# Mutating a nanobody against an SCP domain-containing protein from Bacillota

Target sequence: MNRRKMAGLAAALMLMTFALIHTHAALRRVPEGMKTEQGEWTTKSKKDKEKDEESWQQEMLDSVNAARKKAGVAPLELDKKVGKAAQLRANECKQSYDHTRPNGKKSKTALDDAGVSYSWWGENINEKQKTVQSTMQSWMESKGHKANILNEKYTKVGFGRAKDESGSYYWVQMFAKTK

Starting nanobody (both chains numbered sequentially): QVQLQESGGGLVQAGGSLRLSCAASERTDDIYAMGWFRQGPGKEREFAAAIILSLGVTYYADSVKGRFTISRDNDKNTVYLQMNSLKPDDTAVYYCAAEEGGAGDWEDEEELYDYWGQGTQVTVSS

Modelled complex:
């Protein structure tokens, strides 16, 4: 396949992000962002926001479990309550980017707040990354974050993401061995 | 509550070695990581080394890297700090600390450690 077809194939590979594929001489022929049927940009419906949330969470789970498979450890399962704790922590990280919560308590108490019964826990946090891929890469390049991702004692995982008023993202993974 | 007991401190000549031990009390199943901090004369307490107990992953301050080794005893919930090539600047009270939960790459943050030992003196003579 020549480079012209490779570029067209790469655009087809990105099918879920673009409505139309154009020639190479017009690399910017693809519109910036998505356009609604009304011709307006950026404002997303409730349904579109829910789909985006499912997509990035599944992407992150797949990345976590791919790393775990390579390391020979069992996959993690998304857990709604652990996810609730992770989302709470992501919102708190906008206020204070720290494993100590704004109320002065350990991040594990977010699992308590969400009603999780657990014997083991862990937390990874990250800020400013814009994609699941870059966030996961950053964590996997860090011994401590990687150790949490690969810890065989955990059975459940939950993810959170928050965006502050400046547009910066905060990302959370909460890990647990649930009882 | 976890209680930590350090031992193995003492007086040693420069270039010598010491091995510190920290024994955790019963109920260490909830301990994620253990570490060593030190406070020299007239100095602030600083991170030296830590280990994630379940995984054996280790962390070192730059000042001790290559000279100090942290390790664990899987059966007894004891960690060790092997200190080689000791220098007068290593003179300090060494504190064992333990963390209940996993906080990624934050093992050098003393605020995240829940339990602290009483400390053991290490004195390195010139």
């Amino acid at each position: 396949m020549n480079r012209r077809k490779m570029a067209g194939l790469a655009a087809a590979l990105m099918l879920m992000t673009f409505a139309l594929i154009h020639t190479h001489a017009a690399l910017r022929r693809v519109p910036e962002g998505m356009k609604t049927e009304q011709g307006e940009w950026t404002t997303k419906s409730k349904k579109d926001k829910e789909k985006d949330e499912e997509s990035w969470q599944q992407e992150m789970l797949d990345s976590v479990n791919a790393a775990r498979k390579k390391a020979g450890v069992a996959p993690l399962e998304l857990d709604k309550k652990v996810g609730k704790a992770a989302q709470l922590r992501a919102n708190e990280c906008k206020q204070s980017y720290d494993h100590t919560r704004p109320n002065g308590k350990k991040s594990k108490t977010a699992l308590d707040d969400a009603g999780v019964s657990y014997s083991w826990w862990g937390e990874n946090i990250n800020e400013k990354q814009k994609t699941v891929q870059s966030t996961m890469q950053s964590w996997m390049e860090s011994k401590g974050h990687k150790a949490n991702i690969l810890n065989e004692k955990y059975t459940k995982v939950g993810f959170g993401r928050a965006k502050d008023e400046s547009g910066s993202y905060y990302w959370v993974q909460m890990f647990a061995k649930t009882k | 509550q976890v209680q930590l007991q350090e031992s193995g401190g003492g007086l040693v000549q420069a270039g010598g070695s010491l091995r510190l031990s920290c024994a955790a009390s019963e109920r260490t199943d909830d301990i994620y990581a253990m570490g060593w901090f030190r406070q020299g004369p007239g100095k602030e307490r600083e991170f030296a080394a830590a280990i994630i107990l379940s995984l054996g992953v280790t962390y070192y301050a730059d000042s001790v890297k290559g000279r100090f080794t942290i390790s664990r005893d899987n059966d007894k919930n004891t960690v060790y700090l092997q200190m080689n090539s000791l220098k007068p600047d290593d003179t300090a009270v060494y504190y064992c600390a333990a963390e209940e939960g996993g906080a990624g790459d934050w093992e050098d943050e003393e605020e995240l450690y829940d339990y602290w030992g009483q400390g053991t003196q290490v004195t390195v003579s010139s």

All structures and binding effects here came from computation, not from measurement.

## Round 1: I31M + G101D

The starting nanobody had no reliable pose, so no contacts could be assigned to its Ile31 (CDR1) or Gly101 (CDR3). Changing them to methionine and aspartate was predicted to impair binding. The pose remained uncertain, offering no explanation, and the start stayed the running best.

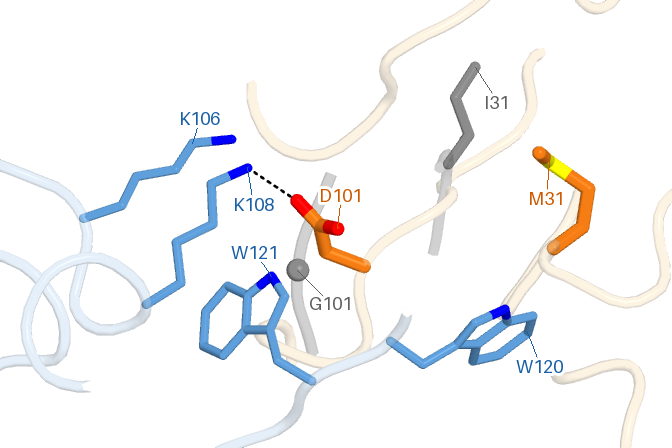
G101D and I31M near target Lys106, Lys108, Trp120 and Trp121, with old side chains gray, new ones orange and target residues blue. In every panel, a dashed line is a polar contact in that particular model; the text follows the consensus of the predictions, so the two can differ.

## Round 2: Y32L + L55Y + T58Y

Binder Tyr32 in CDR1 became leucine, while Leu55 and Thr58 in CDR2 became tyrosines; none had known partners. The variant was less likely to bind, by the model, and was dropped. Again there was no dependable pose to interpret.

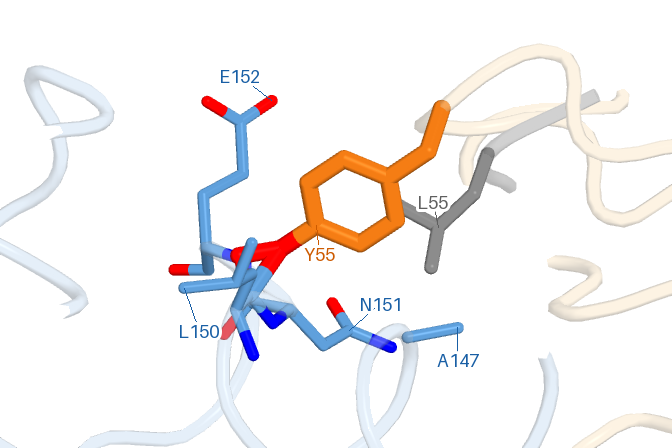
L55Y near target Ala147, Leu150, Asn151 and Glu152.

## Round 3: S54I + L112Y

Binder Ser54 (CDR2) and Leu112 (CDR3), also without assigned contacts, became isoleucine and tyrosine. The pair was predicted to improve binding and became the running best.

A credible pose emerged. Ile54 lay against target Glu152 and Lys153, while Tyr112 rested on target His99 and hydrogen-bonded to Asp98 and Thr100. Added nonpolar surface and a hydroxyl suited to that polar loop could both have contributed.

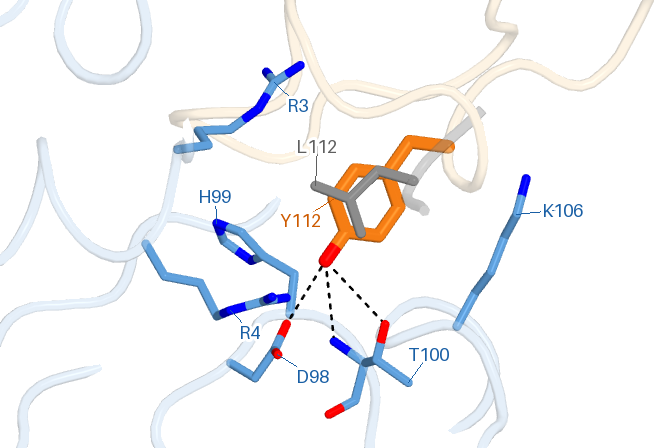
L112Y near target Asp98, His99, Thr100 and Lys106.

## Round 4: Y32T + D105E

Binder Tyr32 lay against target Trp120 and hydrogen-bonded to Asn148, and Asp105 in CDR3 leaned on target His145. Substituting threonine and glutamate was expected to hurt badly, and neither was kept. The pose became unreliable. Threonine may have been too short to reach its neighbors, or glutamate too long for the space beside His145.

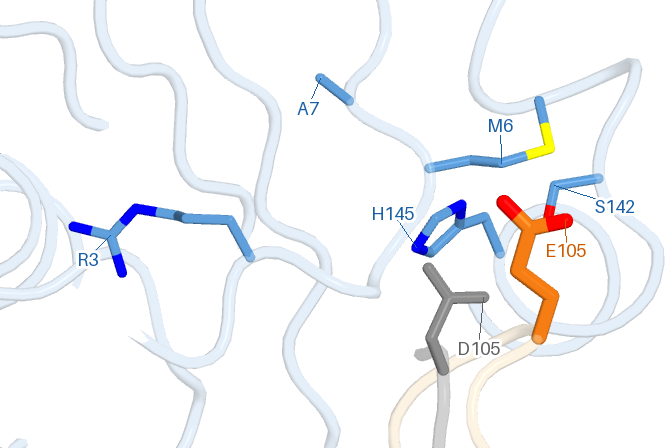
D105E near target Ser142 and His145.

## Round 5: D29E + D30S

In CDR1, Asp29 and Asp30 only grazed target Trp120, with Asp29 also brushing Lys153. With glutamate and serine in their places, the nanobody was more likely to bind, by the model, and both were carried forward.

The Glu29 backbone hydrogen-bonded to target Trp120, while Ser30 made only faint contact. Further hydrogen bonds joined the binder's Thr58 backbone, Gly104 backbone and Asp105 to target Lys143, His145 and Ser142, respectively. The gain may have reflected better seating across the loops.

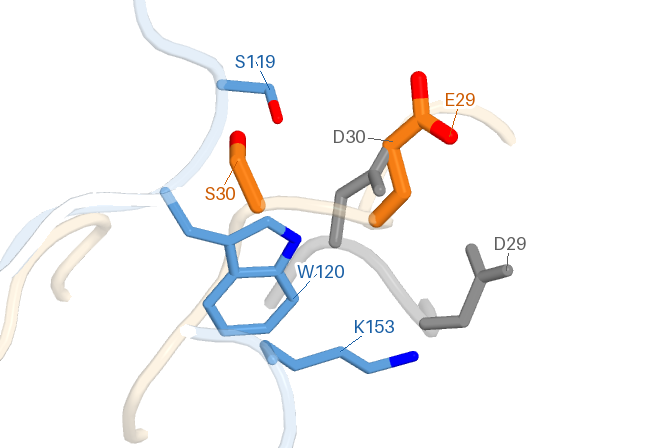
D29E and D30S near target Ser119, Trp120 and Lys153.

## Round 6: E107I + E111M

Two CDR3 glutamates became hydrophobic: Glu107, which skimmed target Gly144, and Glu111, which sat near the like-charged target Asp98. This was predicted to impair binding, so the running best stood.

Met111 touched target Arg4, and Ile107 found no lasting partner. Binder Gly104 lost its backbone hydrogen bonds to target Glu123 and His145. That loss perhaps outweighed the relief of repulsion and the new bonds from binder Ala103 and Asp105.

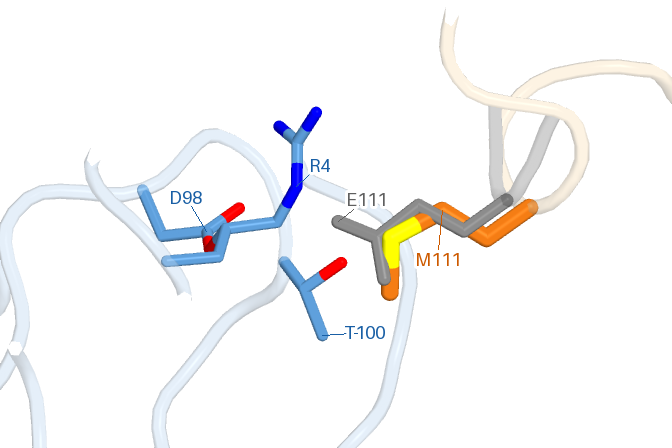
E111M near target Arg4, Asp98 and Thr100.

## Round 7: G101A + D108G

Binder Gly101, lightly touching target Trp121, became alanine, and Asp108 in CDR3, salt-bridged to target Arg3, became glycine. The model made this variant far less likely to bind, and it was discarded. No trustworthy pose remained. Even a methyl group at 101 may have disturbed the loop, though removing the salt bridge was another possible cause.

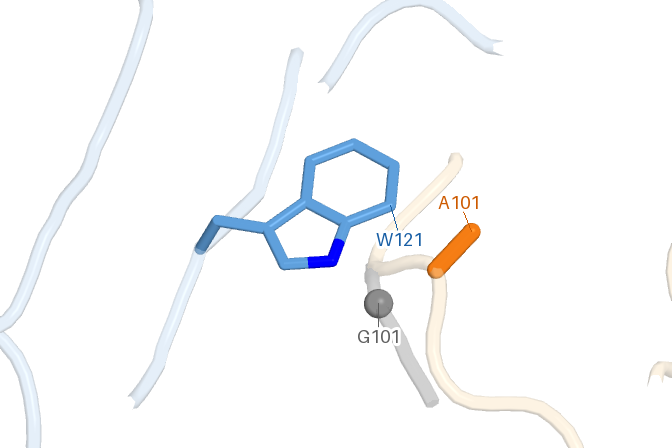
G101A near target Trp121.

## Round 8: A103L

Binder Ala103 in CDR3 rested on target His99. Enlarging it to leucine was expected to help, and the mutation joined the running best.

Leu103 kept His99 and also reached target Trp121. Covering both rings with a branched nonpolar side chain probably explained the gain, despite the loss of the backbone hydrogen bond from binder Gly104 to target His145.

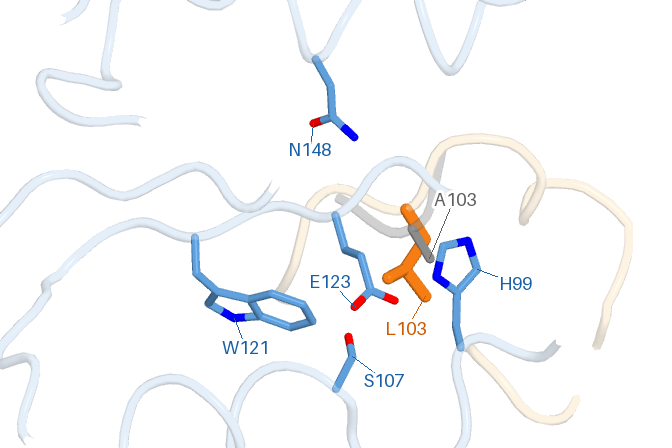
A103L near target His99, Ser107, Trp121, Glu123 and Asn148.

## Round 9: D108P

Binder Asp108 by now had no persistent target contact. Proline there was predicted to impair binding severely and was not adopted.

Pro108 had no partner either. The binder's Asp105 backbone gained a hydrogen bond to target His99, and its Glu111 no longer sat close to target Asp98. These contacts did not explain the setback; proline's rigid backbone may have strained the loop.

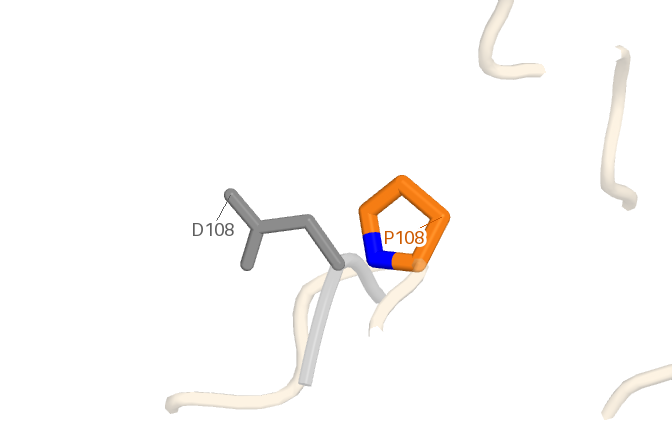
D108P, with no target residue close enough to be drawn.

## Round 10: I54Y + L55S + Y112G

Binder Ile54 contacted target Lys153, Leu55 contacted Ala147, and Tyr112 lay on His99 while hydrogen-bonding to Asp98. Their replacement by tyrosine, serine and glycine was expected to hurt, and the running best was unchanged.

Tyr54 only brushed Lys153, while Ser55 and Gly112 had no stable contacts. Binder Glu100 reached target Lys108, but that apparently could not offset the thinning of several contact patches at once.

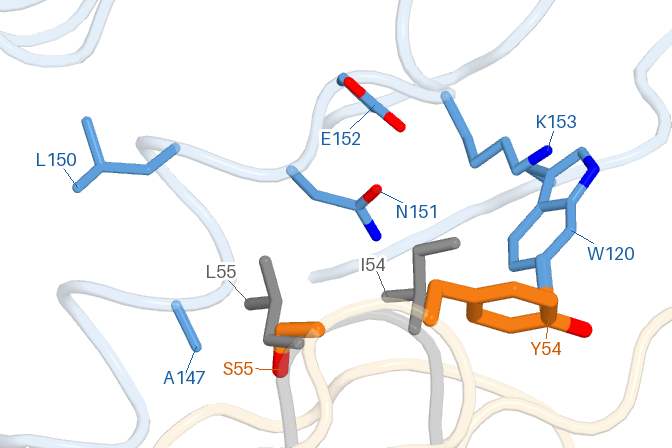
I54Y and L55S near target Trp120, Ala147, Leu150 and Lys153.

## Round 11: I54F + L103F

Phenylalanine replaced both binder Ile54, against target Lys153, and Leu103, against target His99 and Trp121. By the model, the result was less likely to bind, so it was set aside.

Phe54 contacted target Asn151 instead of Lys153. Phe103 retained both partners and added a backbone hydrogen bond to His99. Flat rings may have fitted less well than branched chains, but neither mutation could be singled out.

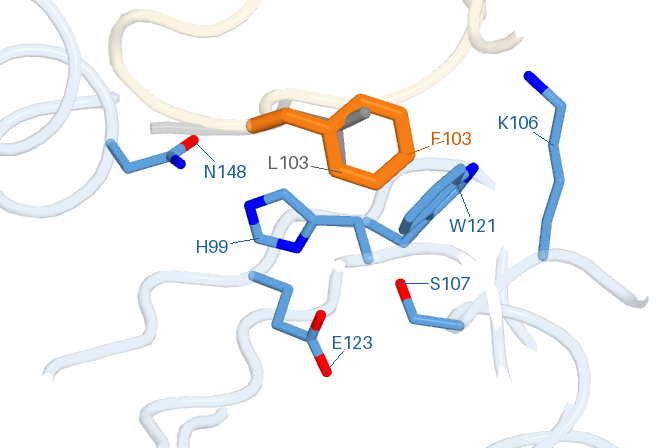
L103F near target His99, Lys106, Trp121 and Glu123.

## Round 12: Y32Q + W106S

Binder Tyr32 now merely skirted target Gly144, Ala147, Asn148, Asn151 and Tyr154, and Trp106 in CDR3 had no consistent partner. Changing them to glutamine and serine was predicted to improve binding, giving a new running best.

Gln32 lay against target Trp120 and hydrogen-bonded to Asn151, Tyr154 and the Trp121 backbone. Ser106 just touched target His99. A flexible amide that both donates and accepts hydrogen bonds plausibly suited this site, although shedding the bulky tryptophan may also have helped.

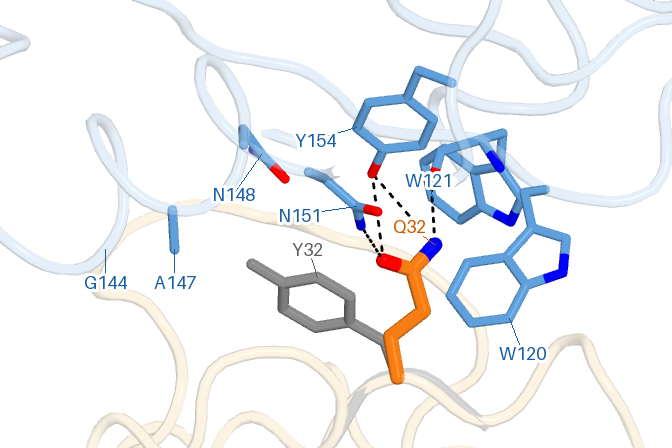
Y32Q near target Trp120, Trp121, Asn151 and Tyr154.

## Round 13: E29D + E99Q + D108P

Binder Glu29, whose backbone hydrogen-bonded to target Trp120, returned to aspartate. In CDR3, Glu99 and Asp108, neither in steady contact with the target, became glutamine and proline. Together they were expected to help, and all three were kept.

Asp29 settled against target Ser119 and Trp120, while Gln99 and Pro108 stayed out of contact. Binder Ile54 reached target Trp120, and the Gly104 backbone gained bonds to target His99 and Glu123, though binder Gln32 lost its bond to target Asn151. D108P alone had been predicted to hurt badly in round 9, so either its effect depended on the surrounding sequence or the other mutations outweighed it.

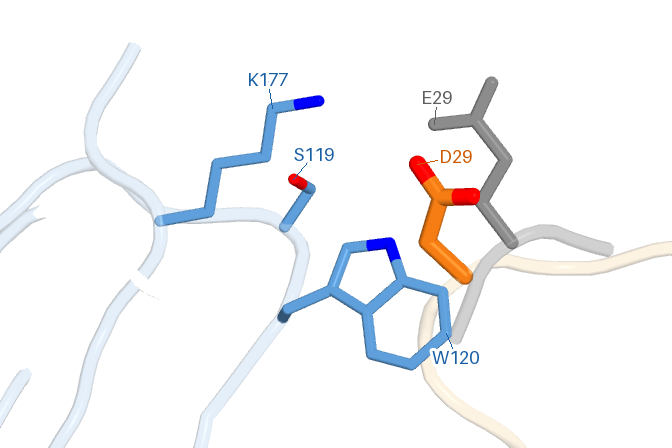
E29D near target Ser119, Trp120 and Lys177.

## Round 14: E100N + G101S

Binder Glu100 in CDR3 formed a salt bridge with target Lys108, and Gly101 grazed Trp121. Asparagine and serine at these positions were predicted to impair binding and were rejected.

Ser101 pressed on Trp121 and the Asn100 backbone hydrogen-bonded to it, but the salt bridge was gone. Binder Gly104 also lost its bond to target His145, and Asp29 and Ile54 each lost a contact. The missing charge, a displaced loop, or both could have been responsible.

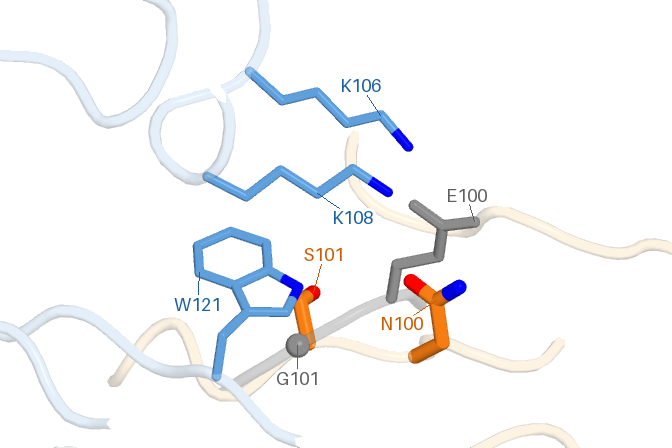
E100N and G101S near target Lys106, Lys108 and Trp121.

## Round 15: G101V + G104Q

Binder Gly101 sat beside target Trp121, while the Gly104 backbone hydrogen-bonded to target His99, Glu123 and His145. With valine and glutamine there, the nanobody was much less likely to bind, by the model, and both glycines stayed. The pose could no longer be trusted, suggesting that this closely fitted stretch lacked room for one or both side chains.

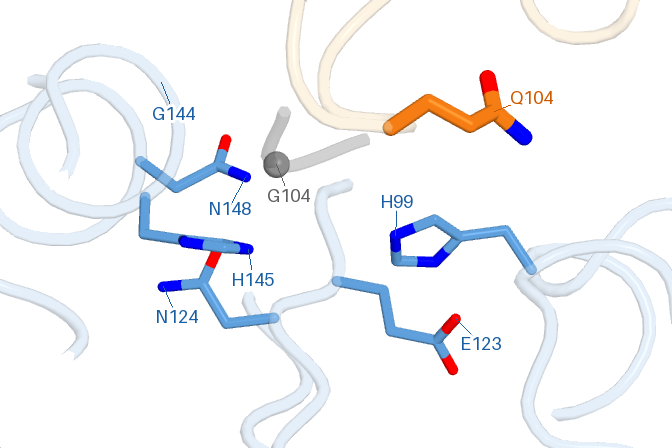
G104Q near target His99, Glu123, Gly144 and His145.

## Round 16: S30Q + G101F

Binder Ser30 and Gly101, in slight contact with target Ser119 and Trp121 respectively, became glutamine and phenylalanine. The pair was expected to hurt substantially and was not retained.

Gln30 had no steady partner. Phe101 lay on Trp121, but binder Asp29, Ile54 and Gly104 lost contacts with target Ser119, Trp120 and His145, respectively, as in round 14. A side chain at 101 may have shifted the nanobody out of its seat.

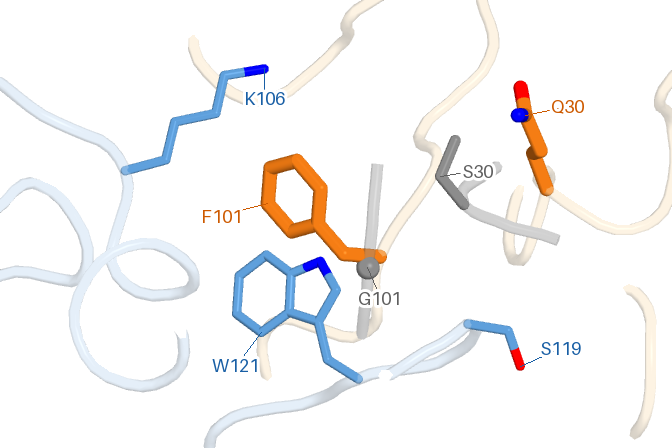
G101F and S30Q near target Lys106, Ser119 and Trp121.

## Round 17: L103Y

Binder Leu103, spanning target His99 and Trp121, became tyrosine. Binding was predicted to be impaired, and leucine remained.

Tyr103 touched only His99. Binder Gly104 lost its bond to that histidine, and binder Asp29 came away from target Ser119 and Trp120. The larger, rigid ring probably fitted poorly, consistent with the phenylalanine variant in round 11.

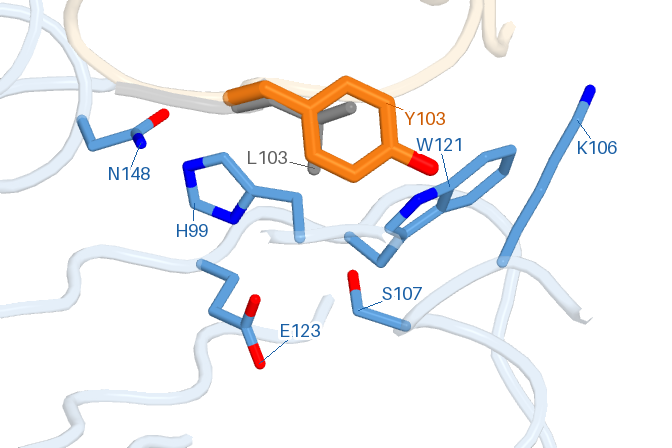
L103Y near target His99, Lys106, Trp121 and Glu123.

## Round 18: G104A + Y112R

Binder Gly104, with backbone bonds to target His99, Glu123 and His145, became alanine. Tyr112, resting on target His99 and bonded to Asp98, became arginine. The variant was less likely to bind, by the model, and was dropped.

Ala104 kept the His99 bond and touched target Gly144 and His145, but lost the other hydrogen bonds. Arg112 formed a salt bridge with target Asp98 and a hydrogen bond to Thr100, yet no longer covered His99. Binder Asp114 also lost its packing against target Lys106. The new charge pairing apparently did not repay these losses.

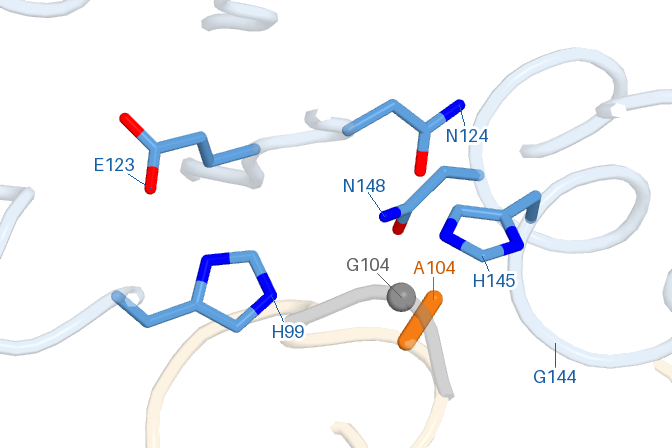
G104A near target His99, Glu123, Gly144 and His145.

## The overall best design

The round 13 design finished as the best, carrying D30S + Y32Q + S54I + E99Q + A103L + W106S + D108P + L112Y. It was far more likely to bind than the start, by the model, and its interface was predicted with confidence.

Final sequence: QVQLQESGGGLVQAGGSLRLSCAASERTDSIQAMGWFRQGPGKEREFAAAIILILGVTYYADSVKGRFTISRDNDKNTVYLQMNSLKPDDTAVYYCAAQEGGLGDSEPEEEYYDYWGQGTQVTVSS

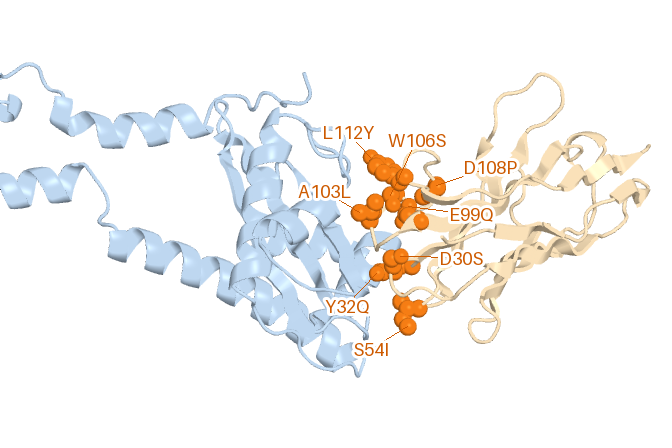
The whole final complex, with the target pale blue, the binder pale orange and side chains differing from the start as orange spheres.

## What this target wants from a binder

The predictions favored a CDR3 lying backbone-first against the target's strand. Binder Gly102 paired with the backbones of target Trp121 and Glu123, and Gly104 bonded to His99, Glu123 and His145. Between them, leucine at 103 covered target His99 and Trp121, outperforming alanine and tyrosine.

Around this core, the favored design had tyrosine at 112 for target Asp98 and His99, acidic residues at 100 and 114 for Lys108 and Lys106, and aspartate at 105 for Ser142 and His145. In CDR1, Asp29 and Gln32 lay against target Trp120, with the glutamine bonding to Trp121 and Tyr154. CDR2 offered branched nonpolar side chains at 52, 54, 55 and 57 to target Trp120, Lys143, Ala147, Leu150 and Lys153, while its Thr58 and Tyr59 bonded to target Lys143 and Gly144.

The predictions argued against aromatic rings at binder positions 54 and 103, and against replacing Gly101, Gly104 or Tyr112. Apart from position 103, that evidence came only from combined mutations. Proline at 108 was favored only in company, so it should not be assumed to transfer to another sequence.